# Mutations at the interface of an antibody Fv with a DUF5776 domain

The target is a DUF5776 domain-containing protein from Bacillales.

Target sequence (residues unprefixed): PRKVKTLVQCDLYNSVDFTEKHKTGGTYPPGTIFTISGMGKTKGGTPRLKTKSGYYLTANTKFVKKI

Starting Fv (heavy chain H:, light chain L:, each numbered sequentially): VH: EVQLLESGPGLVKPSQTLSLTCTVSGGSISSGDYEWSWIRQHPGKGLEWIGYIDSSGRAKYNPSLKSRVAMSVDTSKNQFSLTLSSVTAADTAVYYCARFLLDYRYFDIWGQGTLVTVSS VL: DIQMTQSPSSLSASVGDRVTIACRASQSIALALNWYQQKPGKAPKLLIYAADTLYSGVPSRFSGSGSGTDFTLTISSVRPEDFATYFCQQKTGNRWTFGQGTKVDIK

Folding the sequences together gives this model.
Amino acid sequence: PRKVKTLVQCDLYNSVDFTEKHKTGGTYPPGTIFTISGMGKTKGGTPRLKTKSGYYLTANTKFVKKI
Amino acid sequence: EVQLLESGPGLVKPSQTLSLTCTVSGGSISSGDYEWSWIRQHPGKGLEWIGYIDSSGRAKYNPSLKSRVAMSVDTSKNQFSLTLSSVTAADTAVYYCARFLLDYRYFDIWGQGTLVTVSS
Amino acid sequence: DIQMTQSPSSLSASVGDRVTIACRASQSIALALNWYQQKPGKAPKLLIYAADTLYSGVPSRFSGSGSGTDFTLTISSVRPEDFATYFCQQKTGNRWTFGQGTKVDIK
Repeated sequence: PRKVKTLVQCDLYNSVDFTEKHKTGGTYPPGTIFTISGMGKTKGGTPRLKTKSGYYLTANTKFVKKI
Repeated sequence: EVQLLESGPGLVKPSQTLSLTCTVSGGSISSGDYEWSWIRQHPGKGLEWIGYIDSSGRAKYNPSLKSRVAMSVDTSKNQFSLTLSSVTAADTAVYYCARFLLDYRYFDIWGQGTLVTVSS
Repeated sequence: DIQMTQSPSSLSASVGDRVTIACRASQSIALALNWYQQKPGKAPKLLIYAADTLYSGVPSRFSGSGSGTDFTLTISSVRPEDFATYFCQQKTGNRWTFGQGTKVDIK
């Protein structure tokens, strides 16, 4: 199982599109660990991490790192 | 090449409403990768974020301005707009529109800026 | 609310000097700090994001460092075209905060 750790405050989204309407409301501080179940992409090709709960997280390695 | 351009009156009288429009060319305002912001810079001073709007029309504003500001998006014209009501001389500034790239968390494209002067 | 304080407010440098600009956040922002350059009459341009990552096309003489509350922008060898004002910027939640700016004048 792949895990990542947040390096900055991150939100979770119910879509690969990180607009306000897709925010789950959860805000996660730096150091939060997520188990990754898969990946997705926006229409423009921007990759996203899919967490085990089914929500999406940034895939930008400046903001999350594998652990 | 994506470009942003501010338009609107350069002179507004006190107590009136300042209205500005940002026209996006070379790209679509309807992308879920971006948020669209207004940022102003008072003469000889730093930058103050006013608010942003996403392609669905949801906006968030700087709390210090929230009671006077409104933003909207017109996807058919590829534009987003700002109104600021009840202006005073303190609202004199260069107003920029800017694109915020969500996945990288920075403003990557700015308009050239438009000076708005609030004066009798 | 997170305040961003830059120091110094202004400085003068000769071509070739090493220039260092500091930015302090009133509480930790981890590495979520950007630097912008603004020349007179122009919009700001991004130099560095995520504290230390150089934006595409920015000359390698620019670098960033820091995390938490203390951040630094460095110009290793100042060029005449580096005359500008530099701003740090953070975003927490729905709030963007800019530092007040540091004006760099070339002697």

All structures, and all judgments of whether a mutation strengthens, weakens or preserves binding, are computed rather than measured.

## The heavy-chain loops

Round 1 puts serine in place of H:Gly32 in CDR-H1 and isoleucine in place of L:Thr92 in CDR-L3. The glycine only grazes Asp17, Phe18 and Thr19, and the threonine grazes Gln9. If both mutations are introduced, the predicted verdict for binding is a large improvement, and both are carried forward. H:Ser32 rests against Asp17 and hydrogen-bonds to it, while L:Ile92 still hardly reaches Gln9. A hydroxyl pairing with a carboxylate is a plausible source of the gain, but neither mutation is tested alone.

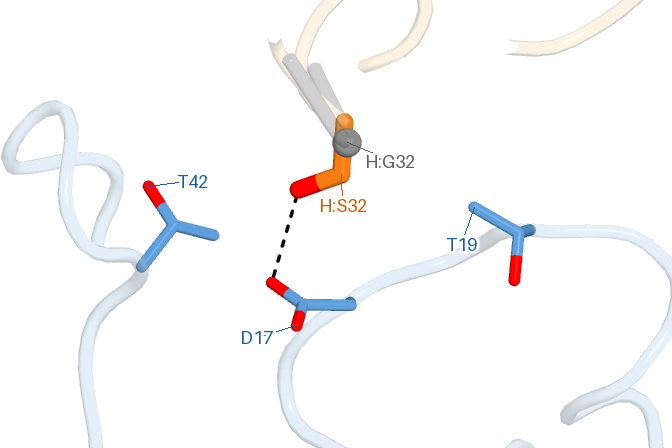
Serine in place of H:Gly32 near Asp17, Thr19 and Thr42, with the old residue gray, the new one orange and target residues blue. Each close-up shows one of several predicted models, with close polar atoms joined by dashes; a bond that most other predictions lack is treated as absent in the text.

Round 2 tries histidine in place of H:Asp54, a CDR-H2 residue that lies against Thr19 and Glu20 and hydrogen-bonds to the Glu20 backbone. With this mutation, predicted binding goes down sharply. No reliable pose emerges, so the new contacts are unknown. The ring may fit poorly where a short carboxylate accepts a backbone hydrogen bond.

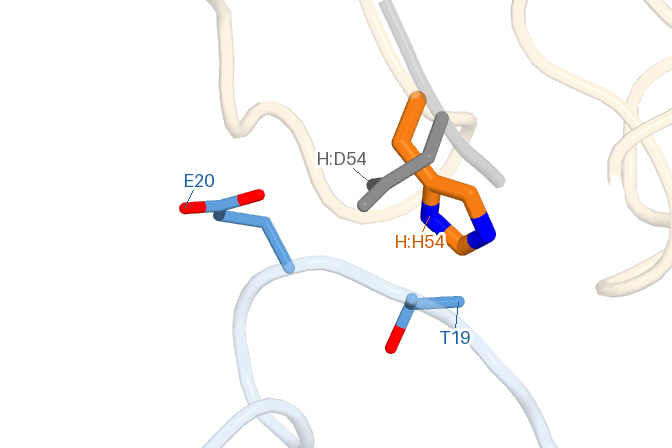
Histidine in place of H:Asp54, with target Thr19 and Glu20.

Round 3 combines methionine in place of H:Ser56, which brushes Thr19, with tyrosine in place of H:Leu102, which meets Phe18 from CDR-H3. Introducing the pair greatly lowers predicted affinity. The Fv cannot be placed with confidence. Both side chains grow, so crowding at either site is possible.

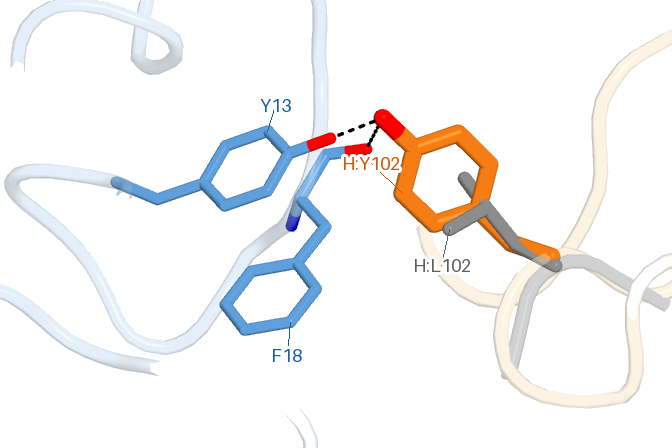
Tyrosine in place of H:Leu102, with target Tyr13 and Phe18.

Round 4 tests tyrosine in place of H:Asp33, the CDR-H1 residue hydrogen-bonded to Thr42 and Thr46. In the modelled complex, this is a strongly affinity-reducing change. Yet the tyrosine bonds to both threonines, lies against them and adds a hydrogen bond to the Gly44 backbone. Elsewhere, L:Ile92 gains contact with Gln9, while H:Asp54 loses Thr19 and H:Asp103 loses Thr46. The ring may win its contacts by displacing neighboring loops.

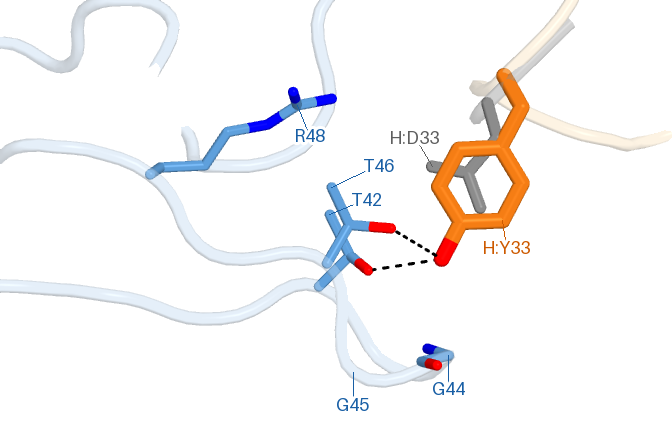
Tyrosine in place of H:Asp33, with target Thr42, Gly44, Thr46 and Arg48.

## The light chain around Val8 and Lys62

Round 5 puts isoleucine in place of L:Leu31, which sits in CDR-L1 against the hydrophobic patch of Leu7, Val8 and Phe63. The Fv bearing it is predicted to outperform the best design so far, and the mutation is kept. L:Ile31 contacts only Val8, so wider contact does not explain the gain. A side chain that branches close to the backbone may suit this loop better.

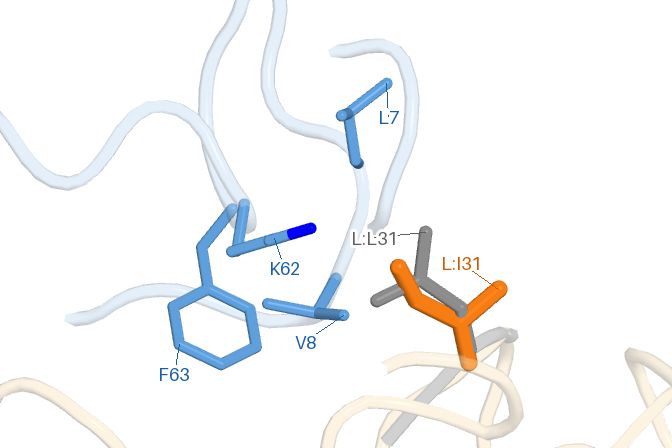
Isoleucine in place of L:Leu31, with target Leu7, Val8, Lys62 and Phe63.

Round 6 pairs alanine in place of H:Asp54 with glutamine in place of L:Thr53 in CDR-L2. The aspartate touches Thr19 and bonds to the Glu20 backbone, and the threonine touches and hydrogen-bonds to Lys62. If both are introduced, the computed verdict is severe impairment. There is no trustworthy pose. Alanine cannot form the aspartate's hydrogen bond, which fits round 2, but the longer glutamine could also be responsible.

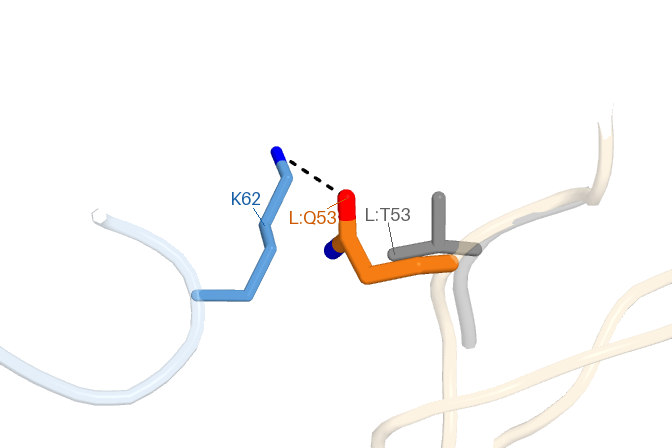
Glutamine in place of L:Thr53, with target Lys62.

Round 7 tries tryptophan in place of L:Tyr49, a framework residue at the edge of Lys62. With this mutation, predicted binding stays about level, and the tyrosine is retained. The larger ring lies against Lys62 and Phe63, but the added contact brings no evident benefit.

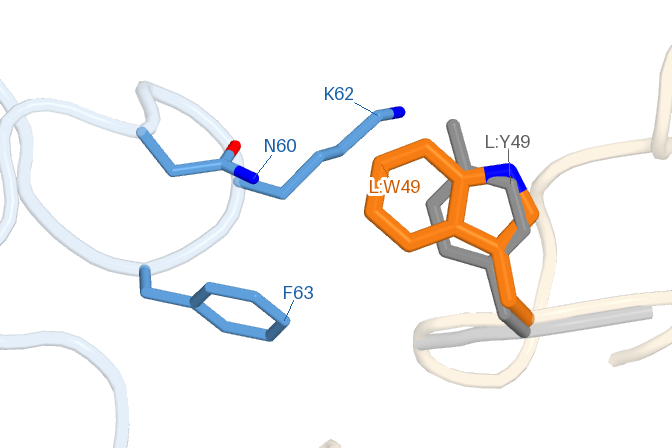
Tryptophan in place of L:Tyr49, with target Asn60, Lys62 and Phe63.

## CDR-H3 and the first loop of each chain

Round 8 combines valine in place of H:Tyr104, which skims Asn60 and Phe63, with proline in place of L:Ile31, which rests on Val8. Introducing them lowers expected affinity steeply. No dependable pose is found. Proline may distort CDR-L1, or CDR-H3 may miss its aromatic ring, and the two effects cannot be separated.

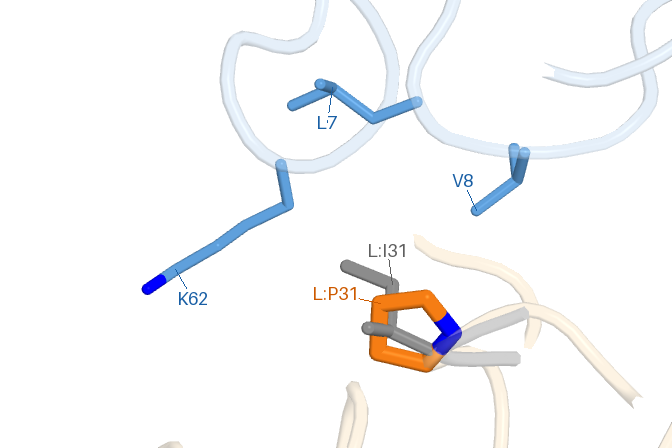
Proline in place of L:Ile31, with target Leu7, Val8 and Lys62.

Round 9 puts serine in place of H:Asp103 and aspartate in place of the lightly engaged H:Tyr104. H:Asp103 forms a salt bridge with Arg48, touches Thr46, and hydrogen-bonds to Thr58 and, through its own backbone, to Asn60. The double variant is modelled as strongly affinity-reducing. Serine keeps only the backbone bond, and H:Asp104 bonds to Asn60. H:Leu102 loses its packing with Phe18 and L:Ala50 with Phe63, while H:Glu35 nears the like-charged Glu20. Moving the carboxylate one position along does not restore the salt bridge, a likely cost, although losing the tyrosine may also matter.

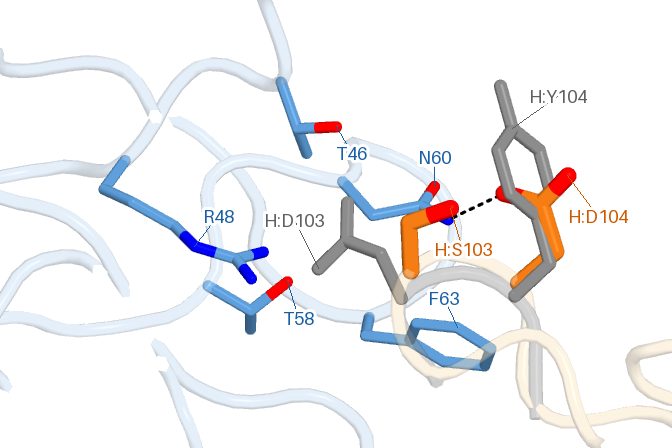
Serine in place of H:Asp103 and aspartate in place of H:Tyr104, with target Thr46, Arg48, Thr58, Asn60 and Phe63.

Round 10 tests arginine in place of H:Asp33, the partner of Thr42 and Thr46, with leucine in place of L:Ile31, beside Val8. This Fv is predicted to underperform the best design so far by a wide margin. The arginine finds no stable partner, H:Asp103 loses Thr46 and H:Glu35 approaches Glu20, while the leucine touches Val8 and Phe63. Undoing round 5 probably contributes, and a long cation seems ill suited to bonding with the threonines.

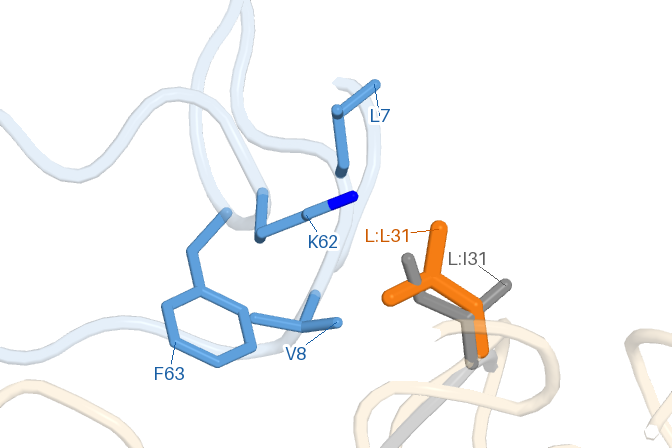
Leucine in place of L:Ile31, with target Leu7, Val8, Lys62 and Phe63.

Round 11 tries glycine in place of H:Tyr104, whose contact with Asn60 and Phe63 is marginal. If it is introduced, the predicted verdict is impairment. The glycine lies faintly against different target residues, Ser53 and Tyr55. The tyrosine may help hold CDR-H3 in shape, which would also fit rounds 8 and 9.

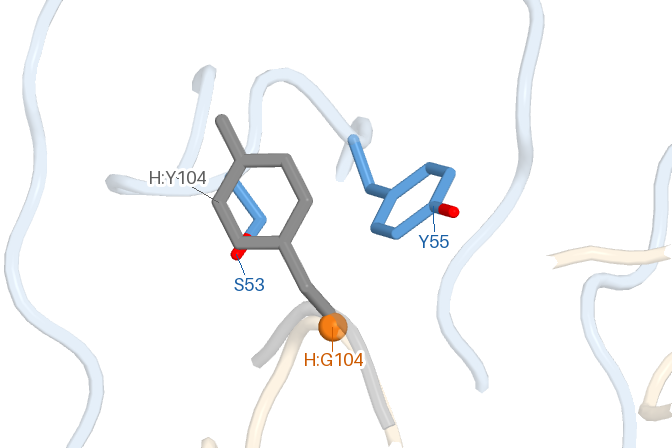
Glycine in place of H:Tyr104, with target Ser53 and Tyr55 and the previous Fv overlaid on the new pose.

Round 12 puts aspartate in place of H:Leu101, a CDR-H3 residue without persistent target contact. Predicted binding goes up, and the mutation is carried forward. The aspartate has no lasting contact either, so the effect is probably indirect, perhaps through loop conformation. H:Asp103 gains packing and another hydrogen bond with Asn60 but gives up Thr58. Packing by H:Leu102 against Phe18 and by L:Ala50 against Phe63 is lost, and H:Glu35 nears Glu20. These mixed shifts do not clearly explain the gain.

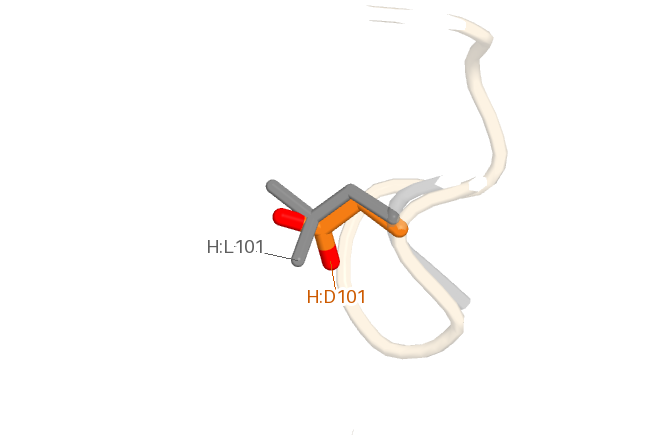
Aspartate in place of H:Leu101, with no target residue near enough to draw.

Round 13 tests phenylalanine in place of L:Ile31, which contacts Val8. Introducing it greatly lowers computed affinity. The ring reaches Leu7, Val8 and Lys62, but L:Ala30 loses Pro30 and L:Ala50 loses Lys62. An aromatic group here appears too bulky to let its neighbors settle against the target.

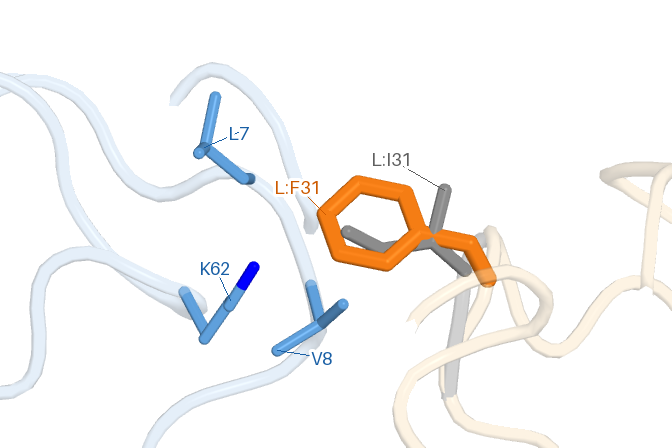
Phenylalanine in place of L:Ile31, with target Leu7, Val8 and Lys62.

Round 14 tries phenylalanine in place of H:Leu102, now only in glancing contact with Phe18. In the predicted complex, the variant is strongly affinity-reducing. The ring lies against Tyr13 and Phe18, and L:Ala50 trades Lys62 for Phe63. In CDR-H2, H:Asp54 loses its packing with Glu20 and H:Ser56 with Lys21. A ring at this position may shift the whole Fv, a reading consistent with the tyrosine of round 3.

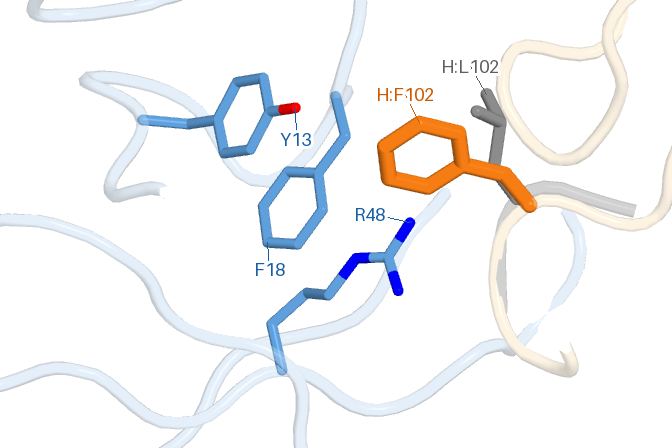
Phenylalanine in place of H:Leu102, with target Tyr13, Phe18 and Arg48.

Round 15 combines serine in place of H:Asp33, bonded to Thr42 and Thr46, with glycine in place of L:Ala30, which lies against Val8 and Pro30. The resulting Fv is predicted to fall far short of the best design so far. The serine holds no stable contact, and the glycine only skims Leu7 and Pro30. H:Asp103 loses its packing with Thr46 and Asn60 and its added Asn60 bond. Meanwhile, L:Ile31 gains packing and a backbone hydrogen bond with Leu7, and H:Arg105 meets Val8. Both replacements may be too short for the original partners, though their shares of the loss are unknown.

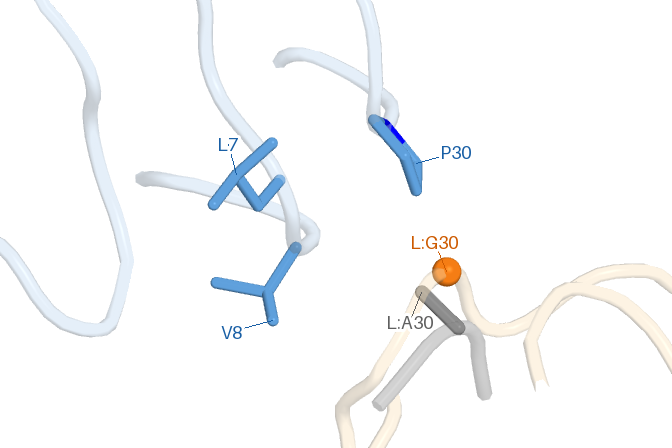
Glycine in place of L:Ala30, with target Leu7, Val8 and Pro30.

## The whole interface

The best design overall comes from round 12 and is predicted to bind far better than the start, with a confidently modelled interface. It carries serine in place of H:Gly32, aspartate in place of H:Leu101, and isoleucine in place of both L:Leu31 and L:Thr92.

Its sequence is: VH: EVQLLESGPGLVKPSQTLSLTCTVSGGSISSSDYEWSWIRQHPGKGLEWIGYIDSSGRAKYNPSLKSRVAMSVDTSKNQFSLTLSSVTAADTAVYYCARFDLDYRYFDIWGQGTLVTVSS VL: DIQMTQSPSSLSASVGDRVTIACRASQSIAIALNWYQQKPGKAPKLLIYAADTLYSGVPSRFSGSGSGTDFTLTISSVRPEDFATYFCQQKIGNRWTFGQGTKVDIK

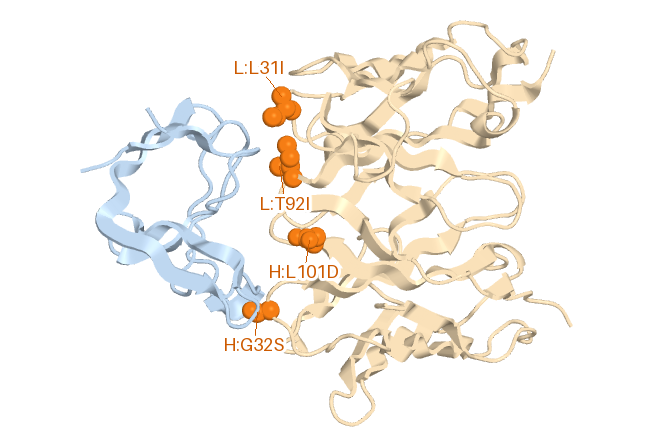
The whole complex, with the target pale blue, the Fv pale orange and side chains that differ from the start as orange spheres.

On the heavy chain, the predictions favor short polar side chains: H:Asp33 at Thr42 and Thr46, and, on evidence from paired mutations, H:Ser32 at Asp17 and H:Asp103 at Arg48 and Asn60. They also favor H:Asp54 at the backbone of Glu20, a residue that H:Tyr52 hydrogen-bonds to as well. Within CDR-H3, they prefer H:Asp101, H:Leu102 and H:Tyr104, despite little or no direct contact. On the light chain, they favor compact aliphatic residues against Val8, most clearly L:Ile31, while L:Thr53 supplies a hydrogen bond to Lys62.

The predictions disfavor aromatic rings in place of H:Asp33, H:Leu102 or L:Ile31, glycine in place of H:Tyr104, and every tested design that gives up a target-contacting aspartate. On this surface, they favor side chains that fit alongside their neighbors over larger ones that simply touch more of the target.